# A minibinder on the surface of a Nudix hydrolase domain

The surface this binder covers is a patchwork of strands, short helices and loops, with charged and hydrophobic side chains side by side. It belongs to a Nudix hydrolase domain-containing protein.

Target: MKQRVAAYAVVVESGRVLLPHWVEGGRSGWTLPGGGIDPGEDPADAAVREVLEETGYHVELDELLGIDSIVVPAALRLDPRDGDLHGLRIVYRAHVVGGELTDEVDGSTDTAAWFDVAEVASLDRVELVDTALRMAGY

The binder has 66 residues, forming an N-terminal loop and two helices.

Starting design: NEEEGDYLPVSEEETEDVEKAAQKVEKAREEAGGDEEAFLKAAKKLREEFFKEQARKRAERRLRNQ

The predicted pose of the binder on its target:
């Protein structure tokens, strides 16, 4: 079973959460800023880098909220011949210190936006969003 | 984000149905008997069927909430 380690950030300001919109393979949905850790990269640095790439914001990390994992069956892999994936997910709390909301260029997300946390349940969103918001106490 | 480059994510409501889809893909692997092209074709078809059903369920939820 292949392993992938990814780092994510929960960024909430004034009751609104920062979410990028993922688009790939004819599928889309709101997700958490984050992604795979590059070779030799610390998880904290990966989270900060991914927020900048996907949203345009510079963030500082406040705390580690948690680590969980999922097993992604081959059925949901981009290439099912790669087999099941064990995804380790490192989730941080973070806050904005600079930058401005900007769409990602040449990536898997097409835009990002702030949503009232109370309205997230109505979004077409991936399960990571629900899991991470629970980690953050919402 | 977790979707980048490796798999198609699901919503929390869809997670129970993922196990059913995984079992169908495992059965398709067994039936393919080591023929990786046959397995790939069957697995992608099952994935398309899974997401088509999830889209139908999502549309039904929206209608109930109107």
């Amino acid at each position: 079973m292949k392993q992938r380690v990814a780092a994510y950030a929960v960024v909430v300001e004034s009751g609104r959460v920062l979410l990028p919109h993922w688009v790939e393979g004819g599928r889309s949905g709101w997700t958490l800023p984050g992604g795979g850790i590059d070779p030799g990269e610390d998880p904290a640095d990966a989270a900060v880098r991914e927020v900048l790439e996907e949203t345009g914001y510079h963030v500082e990390l406040d705390e580690l909220l948690g680590i969980d994992s999922i097993v992604v069956p081959a059925a949901l892999r981009l290439d099912p011949r790669d087999g099941d994936l064990h995804g380790l997910r490192i989730v941080y709390r973070a806050h904005v210190v600079g930058g401005e909301l900007t769409d990602e260029v040449d990536g898997s997300t097409d835009t990002a936006a702030w949503f009232d946390v109370a309205e997230v349940a109505s979004l077409d969103r991936v399960e990571l969003v629900d899991t991470a918001l629970r980690m953050a106490g919402y | 984000n977790e979707e980048e480059g490796d798999y198609l994510p699901v919503s929390e409501e869809e997670t129970e149905d993922v196990e059913k889809a995984a079992q169908k893909v495992e059965k398709a692997r067994e039936e393919a008997g080591g023929d990786e092209e046959a397995f790939l074709k069957a697995a992608k078809k099952l994935r398309e069927e899974f997401f088509k059903e999830q889209a139908r369920k999502r549309a039904e939820r929206r209608l109930r909430n109107q």

All structures and outcomes here are computed, with no experiment behind them. Each design is compared with the baseline, the best design so far, which stays until another beats it.

## The N-terminal loop and helix 2

Problem: Binder E2 and E37 have no steady partners, while F39 rests on target P80 and R81. Do E2A, E37T and F39M raise, lower or preserve predicted binding?

Solution: They lower it, and no reliable pose emerges. F39M is the natural suspect, since only it alters an established contact.

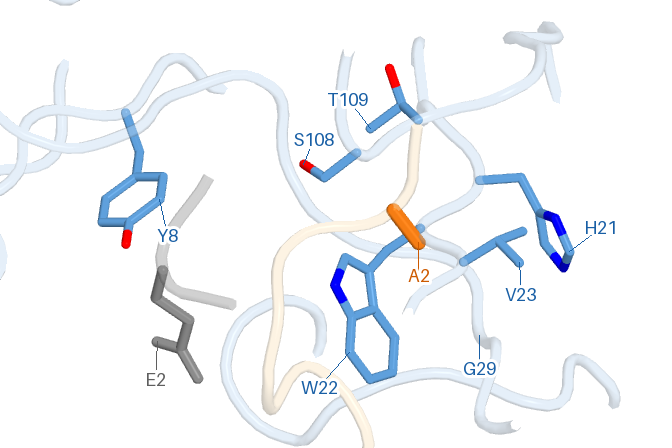
E2A, overlaid on the earlier pose near target Y8, W22 and S108, with the old side chain gray, the new one orange and target residues blue. Dashes in these pictures mark polar contacts in a single prediction; the description keeps to bonds found in a majority of the models.

Problem: Binder V10 touches target L76 and pairs backbones with E127, while binder S11 grazes target R125 to E127. Is predicted binding better after V10P, S11D and F39M?

Solution: No, it is worse, and the placement is uncertain. F39M recurs, though proline may also distort the loop.

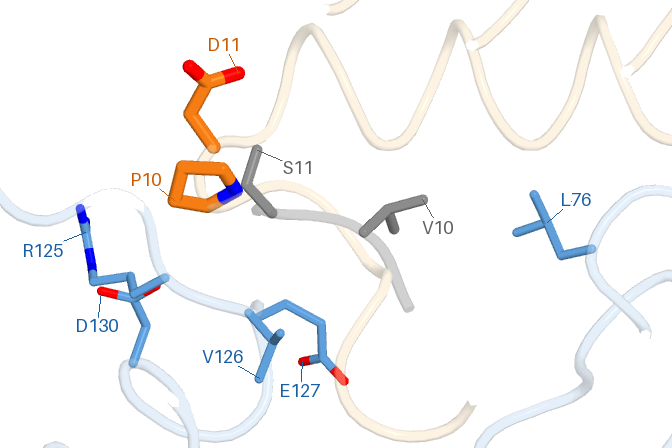
V10P and S11D, overlaid on the earlier pose near target L76 and E127.

Problem: Binder D6 forms a salt bridge with target R77 and backbone hydrogen bonds with R77 and L78. Binder E36 touches target R81. Would D6N, V10Q and E36V make predicted binding worse or better?

Solution: Far better, giving a new baseline. The pose shifts: N6 meets target W22 and V126, while Q10 and V36 make only glancing contact. Binder Y7 leaves target V72, R77 and L85, and binder N1 gains hydrogen bonds to target T31, L32 and G34. The reseated loop may explain the gain, but no single mutation can claim it.

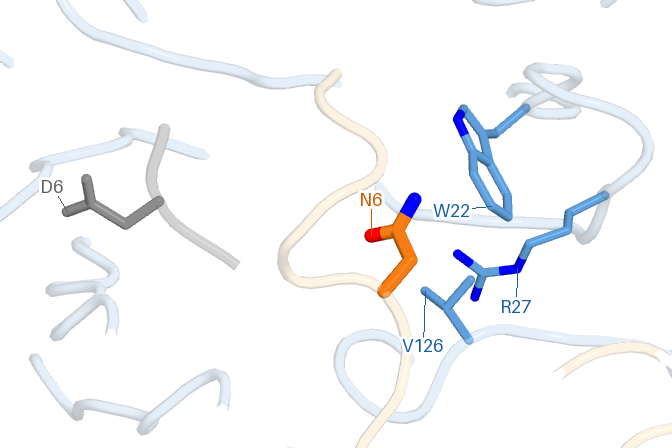
D6N near target W22, R27 and V126, with the earlier binder overlaid on the new pose.

Problem: Binder E2 now forms a salt bridge with target R4. Binder F50 and F51 cover target L76, with F51 also reaching target R27. Do E2L, F50V and F51Y raise, lower or preserve predicted binding?

Solution: They lower it sharply, leaving no dependable pose. Removing a charge pair and shrinking a hydrophobic contact could both contribute.

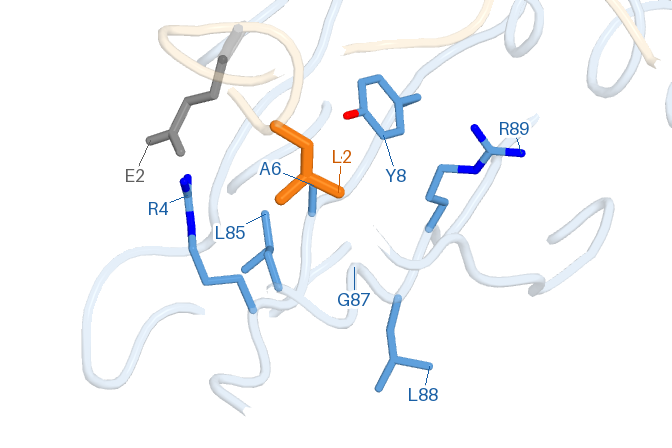
E2L near target R4, Y8 and L85.

Problem: Binder L40 touches target D79. Is predicted binding better after L40Y and E2D?

Solution: No, much worse, again without a clear pose. Aspartate may lack reach, or tyrosine may be too bulky.

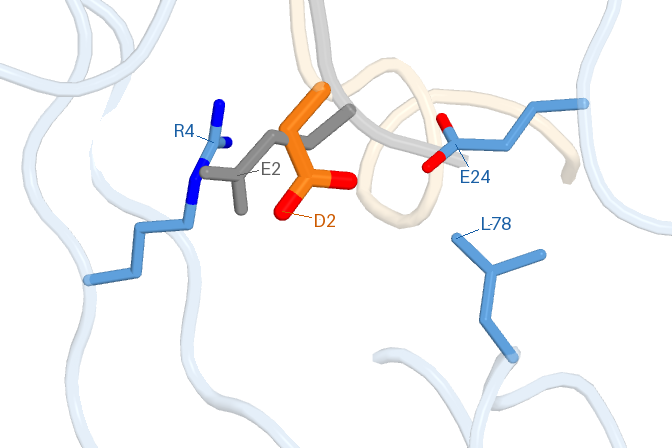
E2D near target R4, E24 and L78.

## The middle of the loop

Problem: Binder E3 touches target W22 and E24 and pairs with R27's charge. Binder N6 lies against target W22 and V126. Would E3P and N6F make predicted binding worse or better?

Solution: Worse. P3 keeps only target W22, although F6 adds R27. Binder N1 loses backbone hydrogen bonds to target E54 and S108, suggesting that the disturbance spreads to the tip.

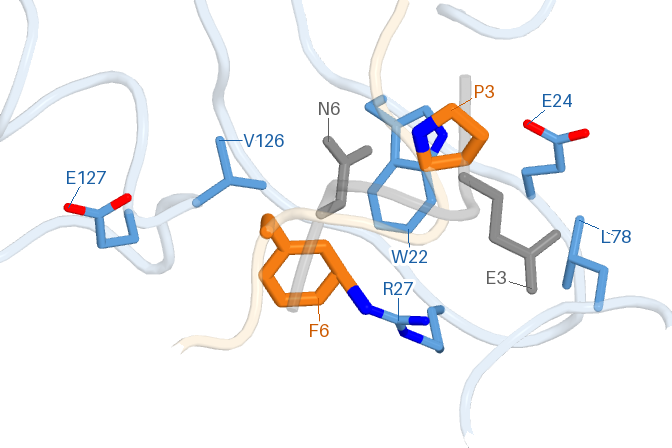
E3P and N6F near target W22, E24, R27 and V126.

Problem: Binder G5 skims target I70 and V72, and binder Y7 touches target L76. Do G5F and Y7W raise, lower or preserve predicted binding?

Solution: They raise it greatly, and both enter the baseline. F5 settles against target R4, A6, I70, V72, L85, G87 and R89, while W7 stays on L76. Binder N1 gives up some hydrogen bonds. Covering the strands' nonpolar surface with a ring probably drives the gain, though W7 may contribute.

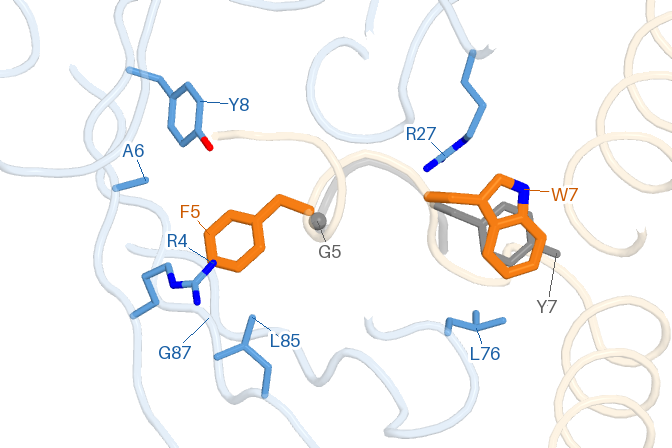
G5F and Y7W near target R4, A6, L76 and L85.

## Charge pairs and helix contacts

Problem: Binder E4 forms salt bridges with target R4 and R77 and hydrogen-bonds to L78's backbone. Binder Q10 touches target E127, and binder L40 brushes target D79 to R81. Is predicted binding better after E4D, Q10L and L40M?

Solution: No, far worse. L10 keeps its partner and M40 makes firmer contact, but D4 loses target R4. The shorter acid may fit less well between the arginines.

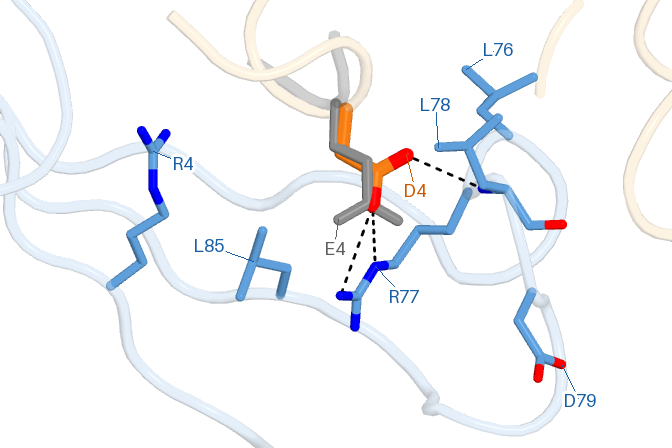
E4D near target R4, R77 and L78.

Problem: Binder A22 grazes target A75, F50 covers target L76, and R62 forms a salt bridge with target D124. Would A22I, F50W and R62L make predicted binding worse or better?

Solution: Much worse. I22 meets target P73 and A75, and W50 keeps L76. L62 touches target S122 and D124 but offers no charge, and binder E4 loses its bridge to target R4. The lost charge pairs plausibly outweigh the added packing.

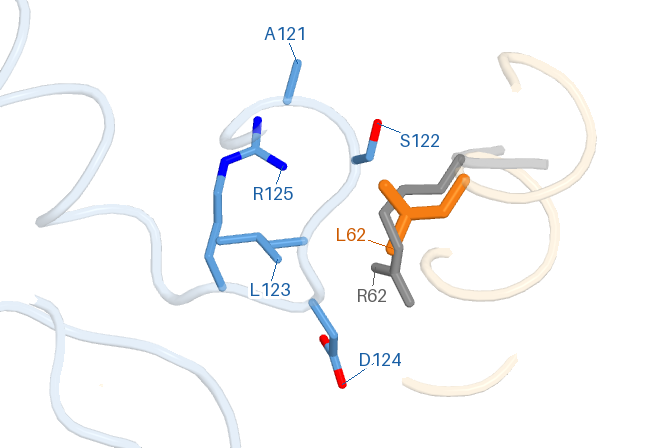
R62L near target S122 and D124.

Problem: Binder V18 sits on target P73 and L76, while binder Q66 hardly reaches target S122. Do E4D, V18K and Q66M raise, lower or preserve predicted binding?

Solution: They lower it steeply. K18 and M66 keep the same neighbours, but D4 again misses target R4. Either the short acid or a charge on a nonpolar patch could be responsible.

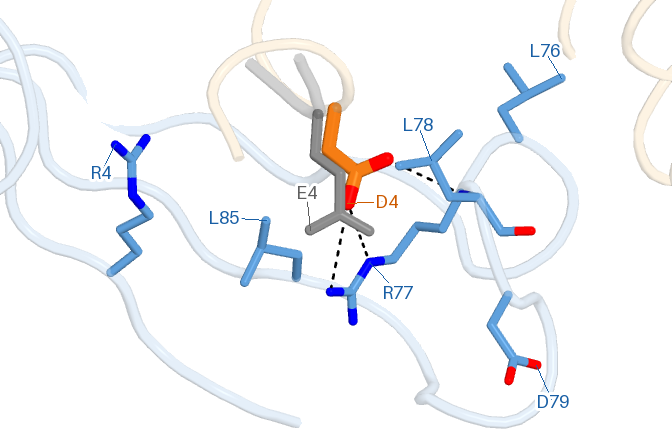
E4D near target R4, R77 and L85.

Problem: Binder E2 now hydrogen-bonds to target Y8 and G36, while E4 spans the arginines and N6 touches target W22 and V126. Is predicted binding better after E2D, E4D and N6D?

Solution: No, far worse. Yet D2 forms a salt bridge with target R4, D4 keeps both arginines, and D6 pairs with target R27. These bridges apparently cannot replace the lost hydrogen bonds to target Y8, G36 and L78.

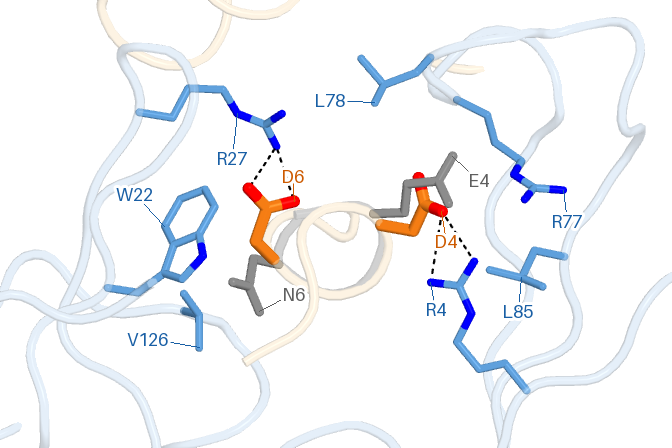
E4D and N6D near target R4, W22, R27 and R77.

Problem: Take binder E2's hydrogen bonds, Q10's contact with target E127 and R62's bridge to target D124. Would E2H, Q10N and R62K make predicted binding worse or better?

Solution: Worse. H2 only brushes the target, N10 has no steady partner, and K62 trades the bridge for target S122's backbone. Keeping a charge need not keep its partner, and any of these losses could matter.

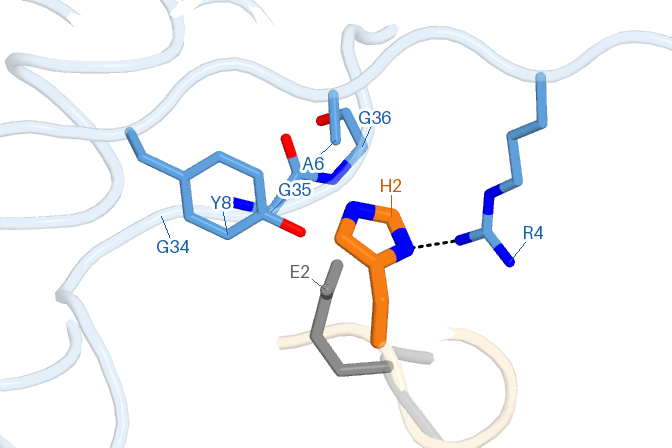
E2H near target Y8, G35 and G36.

## The loop's side chains and the helical face

Problem: Binder E3 touches target W22 and E24, with a backbone hydrogen bond to R27, while binder F5 covers the strands. Do E3K and F5L raise, lower or preserve predicted binding?

Solution: They lower it greatly. K3 retains only target W22, and L5 only target I70, L85 and G87. Leucine probably covers too little of the patch.

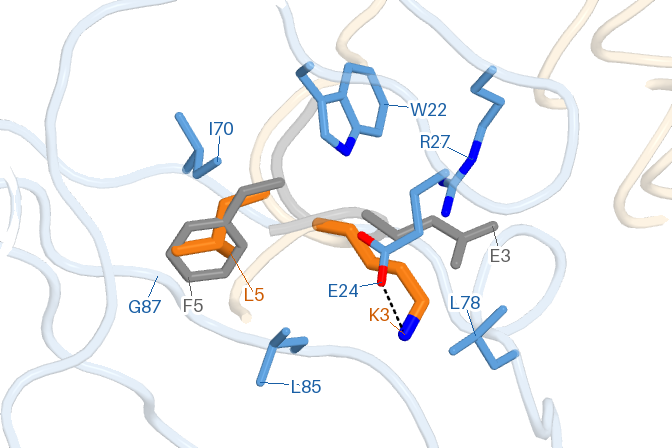
F5L and E3K near target W22, I70 and L85.

Problem: Binder E3 lies near the like-charged target E24, L8 touches target I70, and A21 skims target A75. Is predicted binding better after E3S, L8I and A21L?

Solution: Yes, better, and this becomes the baseline. S3 keeps target W22, I8 adds target E127, and L21 rests on target A75. Binder N1 regains hydrogen bonds to target L32 and E54. Fuller packing may help, as may reduced repulsion, although losing designs also remove that acid.

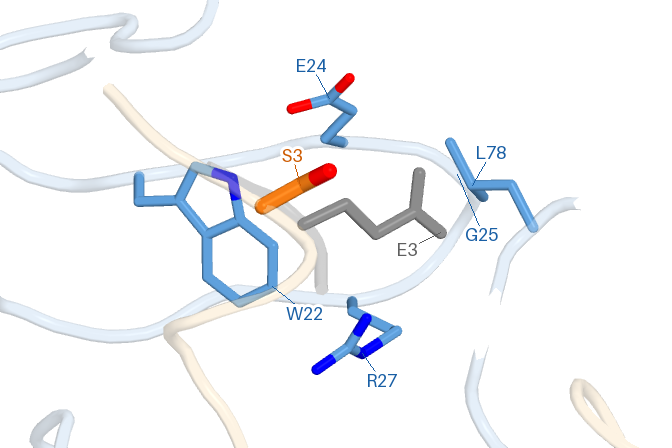
E3S near target W22, E24 and R27.

Problem: Binder N1 hydrogen-bonds to target L32, G34, E54 and S108. Binder A43 touches target P80, and R47 lies along target L76 to L78, bonding to R77's backbone. Would N1L, A43G and R47I make predicted binding worse or better?

Solution: Far worse, with no trustworthy pose. Likely causes are that leucine and isoleucine side chains cannot hydrogen-bond and that glycine tends to weaken helices.

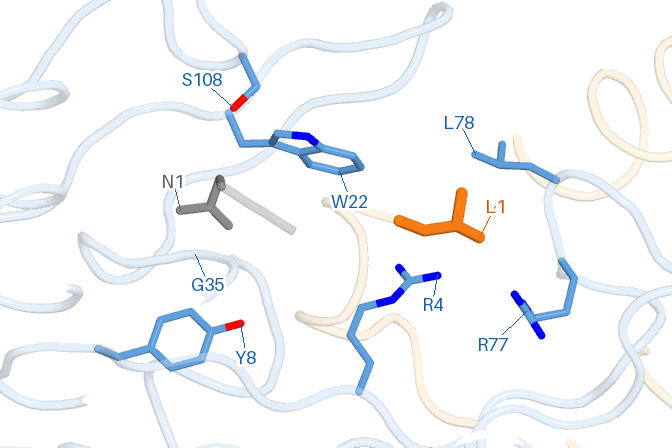
N1L, overlaid on the earlier pose near target Y8, G35 and S108.

Problem: Binder E4 holds the arginines, F5 covers the strands, and V36 touches target R81. Do E4G, F5Y and V36L raise, lower or preserve predicted binding?

Solution: They lower it sharply. L36 keeps its partner, but G4 has no steady contact and Y5 meets only target R4, V72 and L85. Both loop mutations probably carry a cost.

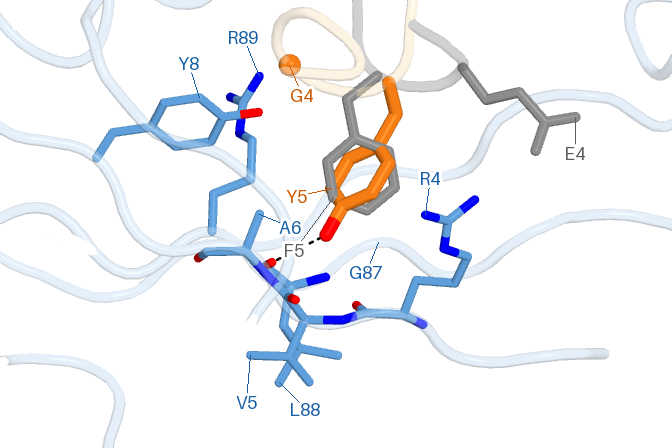
F5Y and E4G near target R4, A6, G87 and R89.

Problem: Binder S3 touches only target W22, while F5 spreads across the strands. Is predicted binding better after S3R and F5Y?

Solution: No, it is worse. Binder R3 reaches target E24, T31, L32, G34 and E54, seemingly displacing binder N1 from the last three. Y5 keeps only target R4 and A6, suggesting that its hydroxyl suits this patch poorly.

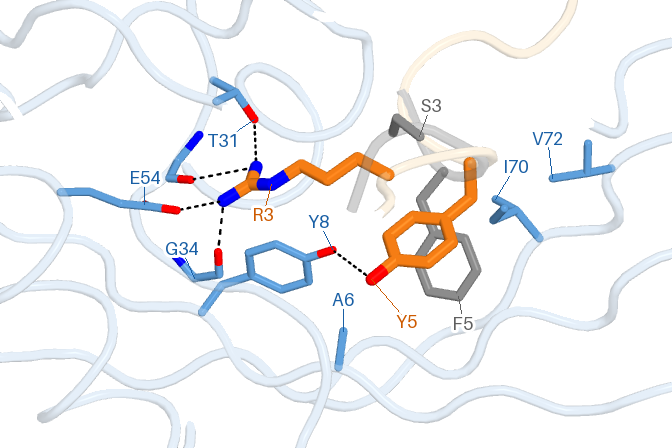
F5Y and S3R near target A6, T31, G34 and E54.

Problem: Binder I8 touches target I70 and E127, V18 meets target P73, and F39 covers target P80 and R81. Would I8G, V18T and F39L make predicted binding worse or better?

Solution: Much worse. T18 and L39 keep their partners, but G8 loses target I70 and binder N1 sheds hydrogen bonds. Glycine may both leave a gap and loosen the loop.

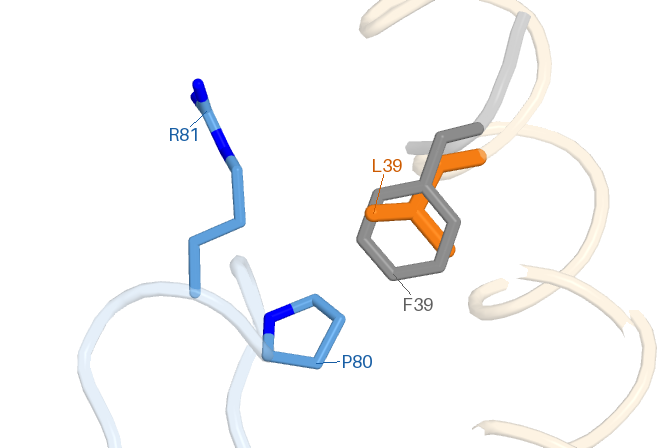
F39L near target P80 and R81.

Problem: Binder E4 and R47 both lie against target R77 and L78. Do E4D and R47Y raise, lower or preserve predicted binding?

Solution: They lower it greatly. D4 keeps both salt bridges, while Y47 moves to target A75 and P80, and binder V36 and F39 lose target R81. Disturbed helix packing is a plausible cause, though E4D cannot be cleared.

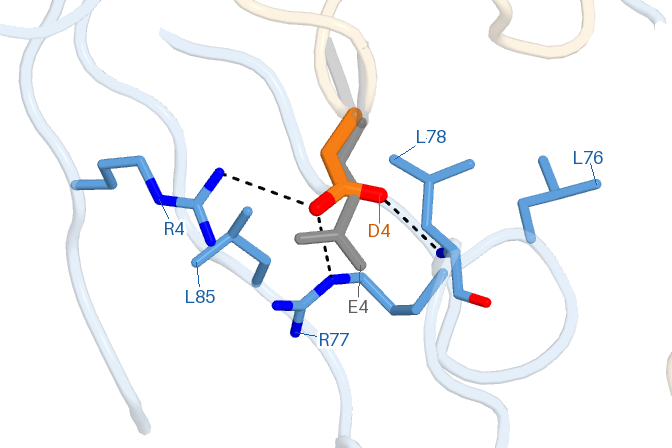
E4D near target R4, R77 and L78.

## The whole interface

The best design carries E3S, G5F, D6N, Y7W, L8I, V10Q, A21L and E36V. It is predicted to bind far better than the start, with a confidently modelled interface.

Final design: NESEFNWIPQSEEETEDVEKLAQKVEKAREEAGGDVEAFLKAAKKLREEFFKEQARKRAERRLRNQ

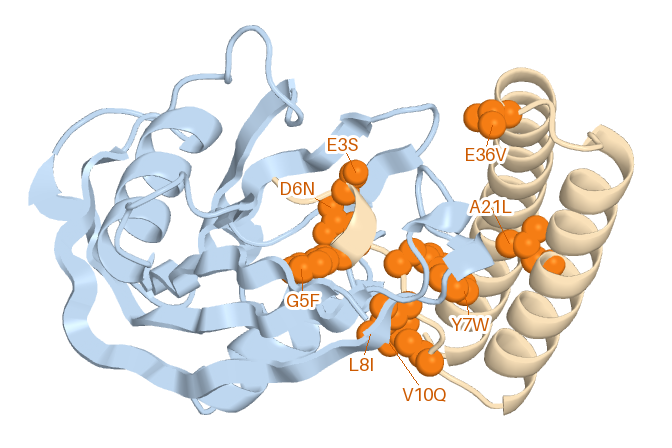
The final complex, with the target pale blue, the binder pale orange and side chains that differ from the start as orange spheres.

What does this target want? Because the mutations come in groups, each preference is an inference. In the binder's loop, the predictions favor a polar N1 bonding near target L32 and E54, glutamates at 2 and 4 facing the target's arginines, and a small serine between them. They favor phenylalanine at 5 on the strands, asparagine at 6 beside target W22, and hydrophobic W7 and I8 against target L76 and I70.

Along the helices, they favor nonpolar binder residues at 18, 21, 39, 50 and 51 over the target's P73 to R81 stretch, with arginines at 47 and 62 for target R77's backbone and D124. They disfavor shortening the loop's glutamates, replacing F5 with leucine or tyrosine, cutting contact residues down to glycine, and exchanging the polar anchors for hydrophobic side chains.